# Editing a minibinder against an HNH Cas9-type domain

A tyrosine stands out on one helix of the target, an HNH Cas9-type domain-containing protein from Gammaproteobacteria. Around it lie small polar residues, acidic side chains and a neighboring helix bearing a tryptophan. The sequence shown may be just one domain of the protein.

Target sequence: MAKDTPSMAKNKIKRCLWAIYDQHPKKSEVDSLWTYFESKCAYCGVEIERSSRTGHVDHLIPSAEGGSNSIHNHVLACARCNGDEKREEDWLTFLSKKSGKSSIFEQRRSNIEEWLSLMPPNGTNTALKSEVEKVVDKALKDFDSAVAQVRSLINVNDRG

Starting binder, 90 residues: NKERKKEIRKFFREILRELQKEYEKVKNDEELLKEFYKALYEAFEEFKKKINNPKVRKIVDKFMKKLKKGKASFAEIKAFILIIARKQLQ

Structure prediction before any mutation:
Amino acid sequence: MAKDTPSMAKNKIKRCLWAIYDQHPKKSEVDSLWTYFESKCAYCGVEIERSSRTGHVDHLIPSAEGGSNSIHNHVLACARCNGDEKREEDWLTFLSKKSGKSSIFEQRRSNIEEWLSLMPPNGTNTALKSEVEKVVDKALKDFDSAVAQVRSLINVNDRG
Amino acid sequence: NKERKKEIRKFFREILRELQKEYEKVKNDEELLKEFYKALYEAFEEFKKKINNPKVRKIVDKFMKKLKKGKASFAEIKAFILIIARKQLQ
């Protein structure tokens, strides 16, 4: 079990608050993804049984690279493609490796790009995003203040 | 044909855009939303009459059953329309 630190707590606060703005997919949205990809891996085309736990609903553009939690930034991937082979590779490059023939590549690319194009334009509501950022920044600042207060109380008690 | 495929994609994107606009108008009104889904079901019934491919017709039948039972979300309806578009491009 990792030790609880102020830095870890701040990171959790930040992530939880931003998740309210950038919501994870609902079950109905996950259902729509399985329907859209016809229960097949977006990269290699293998049939995936939903109950088998071998299918993954995974970000097309990773969160670390700024990818949103929109269902349209997710694809259905088999365990081999998702966990064993792709990892952090660019999805177009990976898709090219998995497709062999250029016609298969273009078909799979078109399927993924059409799905991605349904993603809402997240960046167009800059006023709302700016207001959320202010709330997050205040929460983190207040937490820093609380940490400083506790440390000060401990230091005063040690002298006394 | 490249131009024909481009026109089909544009057509389905326009349909999805219009459906989204109508959904936004009604999504918070229970009675209007029921009417919206009823109209969608009727549109799929008319579309089904024009399908000659039995494999595609079977897919539409399966989805229409889900829609009639109230088990299809608007997100799933959009996904299904994209599947129809995909089948037209193949």

All structures and changes in binding here are predictions, not measurements. The binder meets that tyrosine, Y36, with its fourth helix, where every edited position lies. Each candidate is compared with the parent sequence, the best design up to that point.

## I to A at position 83

The binder's I83 rests against the target's T35 and Y36. What happens when it shrinks to alanine?

Result: The candidate is less likely to bind, by the model, and has no reliable placement on the target. A methyl group probably cannot fill the space isoleucine occupies.

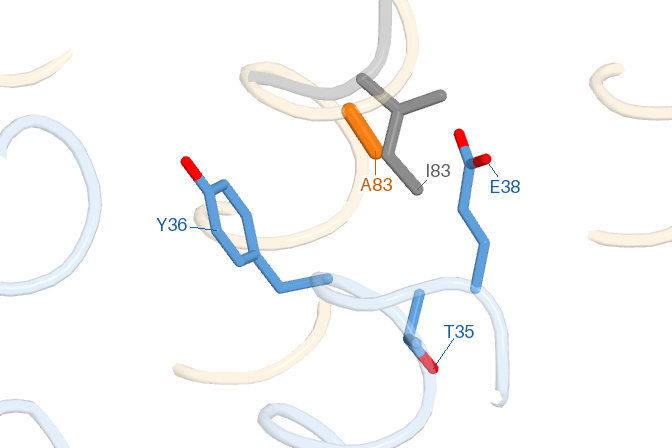
I to A at position 83 near the target's T35, Y36 and E38, with the old side chain gray, the new one orange and target residues blue. Each close-up shows one of several predicted models, with close polar atoms joined by dashes; the text counts only contacts that most of the models share.

## I to F at position 83

How does phenylalanine fare in place of I83, against the same target residues, T35 and Y36?

Result: By the model, binding becomes less likely, and the arrangement of the complex is uncertain. The ring is hydrophobic but may be the wrong shape for this spot.

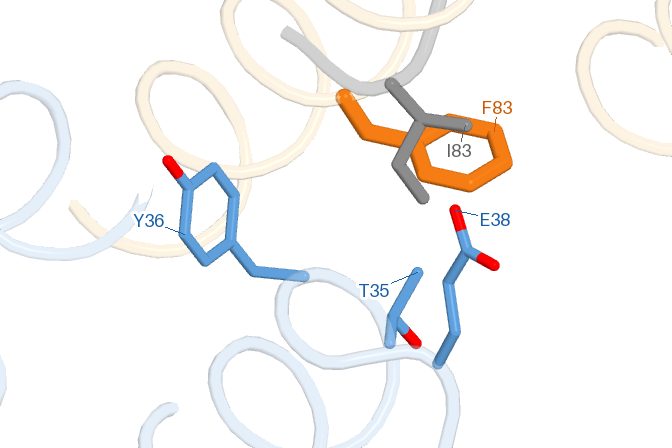
I to F at position 83, with the target's T35, Y36 and E38.

## I to S at position 83

Serine offers the target's T35 and Y36 a hydroxyl in place of I83's hydrocarbon. What follows?

Result: The model rates this candidate less likely to bind and cannot place it with confidence. Small and polar, serine presumably gives up the nonpolar contact.

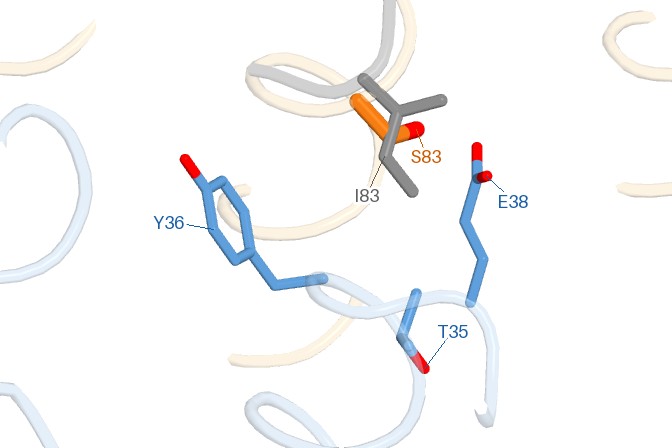
I to S at position 83, with the target's T35, Y36 and E38.

## L to F at position 82

The binder's L82 lies against the target's Y36 and L118. What does an aromatic ring do here?

Result: The modelled chance of binding falls, and no dependable complex emerges. Phenylalanine may be too broad and rigid for this space. The starting design remains the parent sequence.

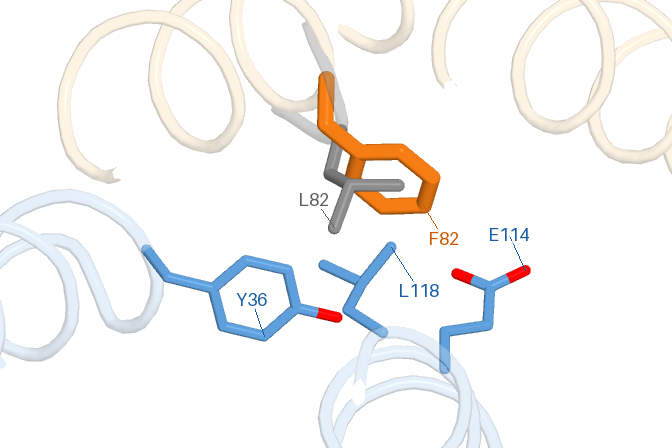
L to F at position 82, with the target's Y36, E114 and L118.

## K to H at position 87

The binder's K87 forms a salt bridge with E38, in a target loop. How does histidine compare?

Result: This candidate is far more likely to bind, by the model, and becomes the parent sequence. H87 both hydrogen-bonds to E38 and rests against it. The binder's E76, A79 and F80 gain contact with the target's T35 as I83 leaves it, and E76 no longer sits near the like charge of the target's D31. The compact ring may seat the helix better than flexible lysine does.

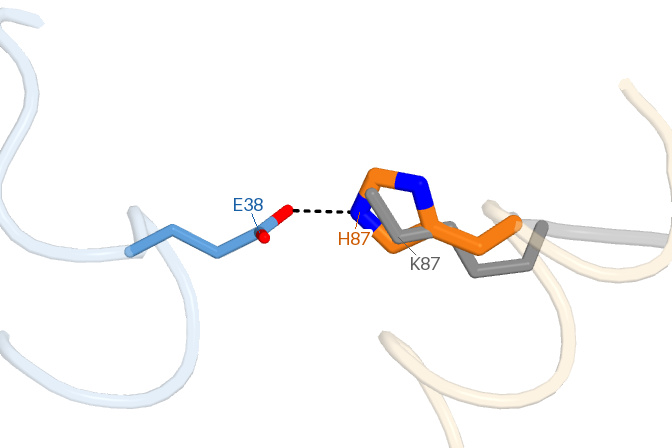
K to H at position 87, with the target's E38.

## I to A at position 83, revisited

In the parent sequence, I83 now touches the target's Y36 and E38. How does alanine do in this setting?

Result: Binding is far less likely, by the model, which finds no trustworthy placement. Isoleucine's bulk seems to matter with either set of neighbors.

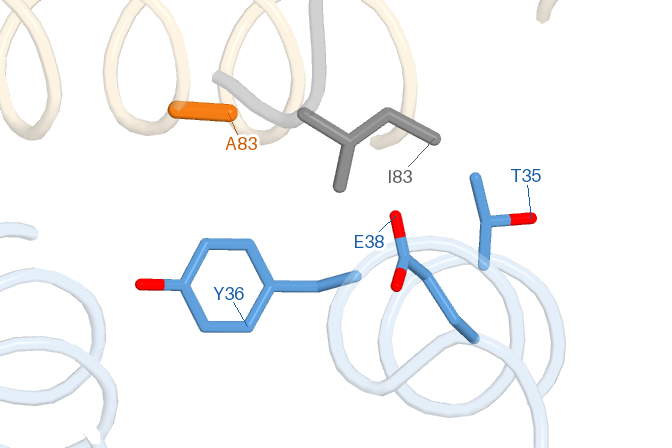
I to A at position 83, with the target's T35, Y36 and E38.

## E to L at position 76

The binder's E76 contacts the target's S32 and T35 and hydrogen-bonds to T35. What if leucine takes its place?

Result: The model finds the candidate less likely to bind. L76 still touches T35, but the hydrogen bond and the S32 contact are gone. These hydroxyl-bearing residues probably favor a partner that can accept a hydrogen bond.

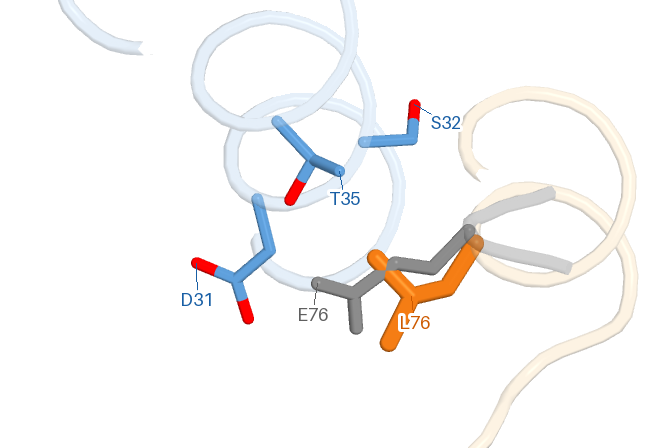
E to L at position 76, with the target's D31, S32 and T35.

## A to Q at position 79

The binder's A79 sits against the target's S32, T35 and Y36. What comes of a longer, polar side chain?

Result: The predicted likelihood of binding drops sharply, leaving the binder's position unresolved. The helices probably approach too closely here to admit glutamine.

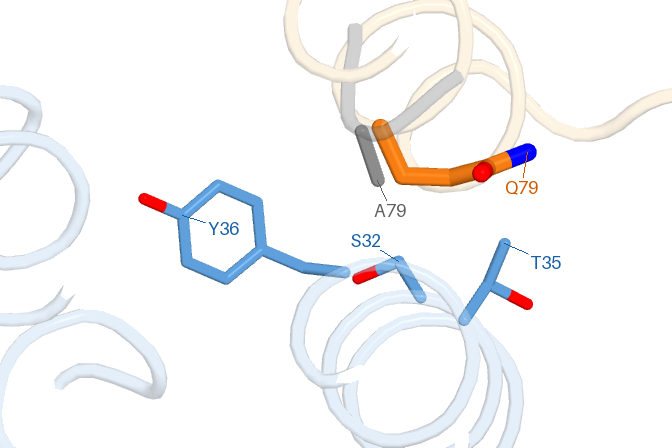
A to Q at position 79, with the target's S32, T35 and Y36.

## A to L at position 75

The binder's A75 only grazes the target's S32. What does leucine's extra bulk do?

Result: By the model, the candidate is more likely to bind, so it becomes the parent sequence, carrying both L75 and H87. L75 reaches the target's E29, S32, H72 and W115, apparently filling space that alanine leaves empty. The binder's S73 and the backbone of E76 gain hydrogen bonds to S32. The gain comes even though A79 loses S32 and the binder's K55 nears the like-charged K40 of the target.

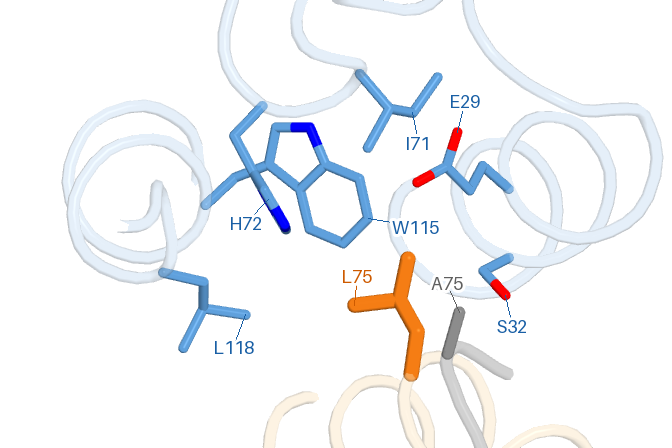
A to L at position 75, with the target's E29, S32, I71, H72, W115 and L118.

## E to K at position 76

The binder's E76 touches the target's S32 and T35, hydrogen-bonding to S32 through its backbone and also to T35. What does reversing its charge do?

Result: The candidate is much less likely to bind, by the model, and lacks a convincing placement. Although the target's acidic D31 is nearby, lysine, like leucine, cannot accept a hydrogen bond with its side chain, which may explain both outcomes.

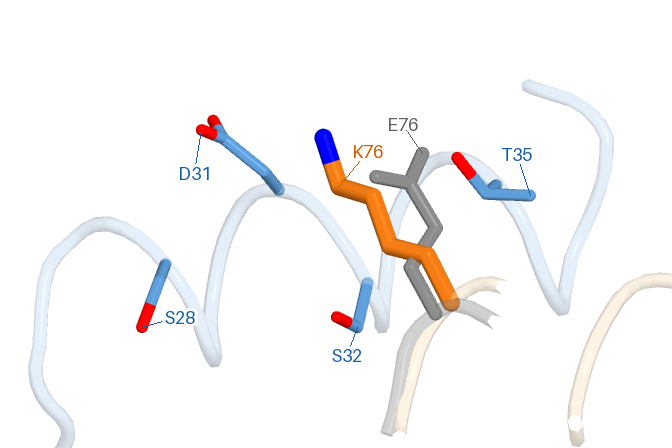
E to K at position 76, overlaid on the parent sequence's pose, with the target's S28, D31, S32 and T35.

## R to I at position 86

The binder's R86 forms a salt bridge with the target's E38, hydrogen-bonds to Y36, including its backbone, and both touches and hydrogen-bonds to N111. How does isoleucine fare?

Result: Modelled binding becomes far less likely, with no settled complex. The probable cause is that a short hydrocarbon supplies none of arginine's charge, reach or hydrogen-bond donors.

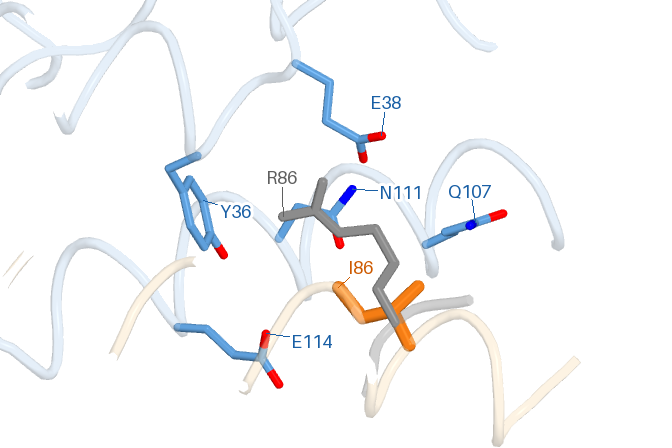
R to I at position 86, overlaid on the parent sequence's pose, with the target's Y36, E38, Q107, N111 and E114.

## I to Y at position 83

The binder's I83 still lies against the target's Y36 and E38. What does tyrosine, a ring with a hydroxyl, bring?

Result: The model judges binding much less likely and leaves the placement in doubt. As with phenylalanine, the ring probably fits poorly.

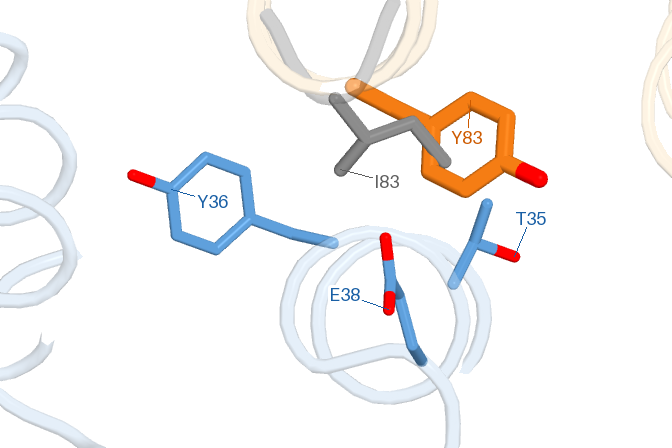
I to Y at position 83, with the target's T35, Y36 and E38.

## F to L at position 80

The binder's F80 leans on the target's T35. What changes with leucine?

Result: This candidate is far less likely to bind, by the model. L80 keeps no consistent contact with the target. The binder's I83 picks up T35, while E76 stops resting on T35 and H87 on E38. The ring's reach may help hold the whole helix in position.

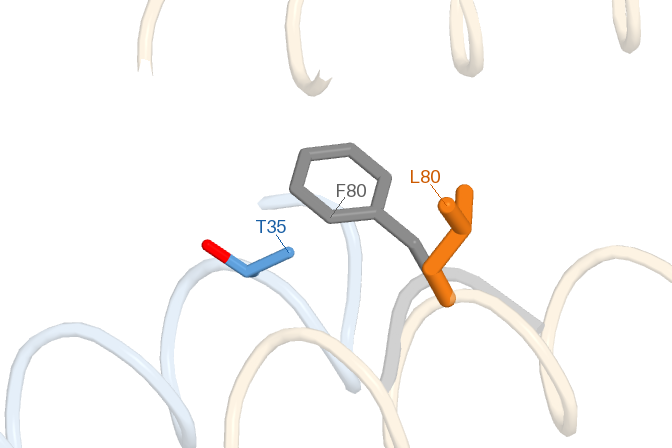
F to L at position 80, with the target's T35.

## L to N at position 75

The binder's L75 nestles among the target's E29, S32, H72 and W115. How does asparagine, similar in size but polar, compare?

Result: The chance of binding, by the model, is much lower. N75 only brushes E29 and S32, and the hydrogen bonds to S32 from the binder's S73 and E76 backbone disappear. Taken with alanine's result, this suggests the position needs both bulk and nonpolar character.

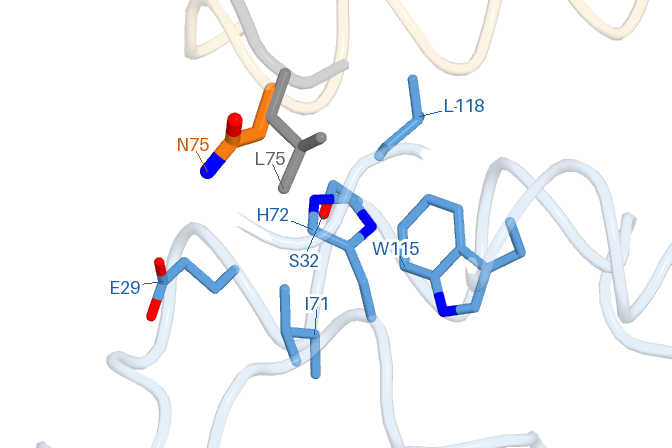
L to N at position 75, with the target's E29, S32, I71, H72, W115 and L118.

## H to Y at position 87

The binder's H87 touches and hydrogen-bonds to the target's E38. What happens with a different polar ring?

Result: Tyrosine leaves the candidate less likely to bind, by the model. Y87 keeps both interactions with E38, so its own contacts do not explain the decline. Elsewhere, the binder's I83 gains the target's T35 and E76 stops resting on S32, so the longer side chain may shift the helix.

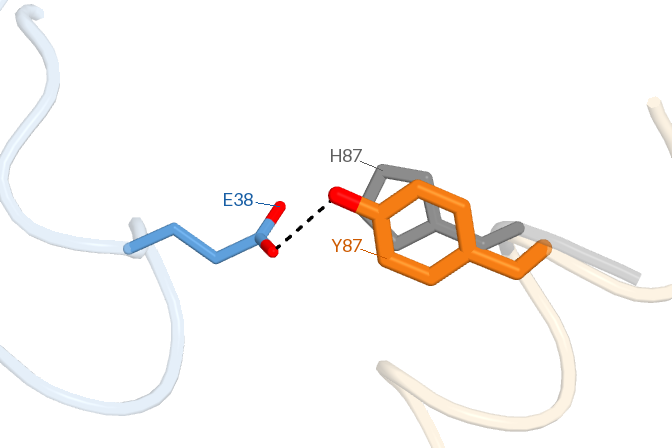
H to Y at position 87, with the target's E38.

## I to T at position 83

Threonine branches like isoleucine but is smaller and polar. How does it do in place of I83, against the target's Y36 and E38?

Result: The model makes this candidate far less likely to bind. T83 touches E38 and hydrogen-bonds to the backbone of Y36, but no longer rests against that tyrosine. The binder's E76 moves up to the like-charged D31, while S73 and L75 lose S32. A new hydrogen bond apparently cannot replace isoleucine's nonpolar fit.

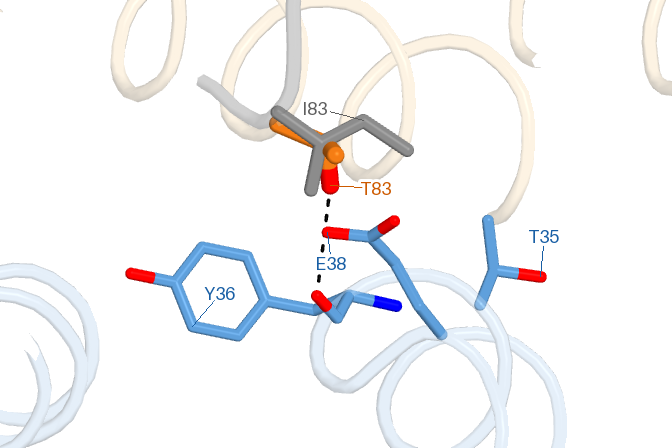
I to T at position 83, with the target's T35, Y36 and E38.

## What the target wants

The best design carries two edits, K to H at position 87 and A to L at position 75. By the model, it is far more likely to bind than the starting design, and its interface is predicted with confidence.

Final sequence: NKERKKEIRKFFREILRELQKEYEKVKNDEELLKEFYKALYEAFEEFKKKINNPKVRKIVDKFMKKLKKGKASFLEIKAFILIIARHQLQ

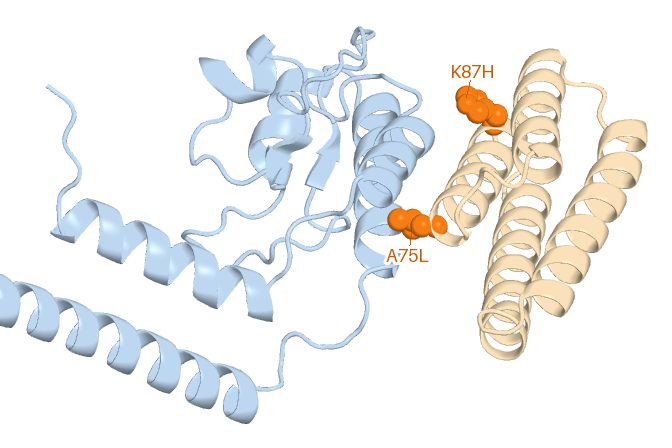
The final complex, with the target pale blue, the binder pale orange and the side chains that differ from the start as orange spheres.

The predictions favor a helix whose nonpolar side chains fit closely: leucine at binder position 75 by the target's H72 and W115, phenylalanine at 80 on T35, and a small alanine at 79, leucine at 82 and isoleucine at 83 around Y36. They also favor specific polar partners: glutamate at 76 for the target's S32 and T35, arginine at 86 for Y36, E38 and N111, and histidine, over lysine or tyrosine, at 87 for E38.

The predictions disfavor aromatic rings at 82 or 83, small or polar residues at 75 or 83, added bulk at 79, a smaller side chain at 80, and giving up the side-chain hydrogen bonds at 76 or 86.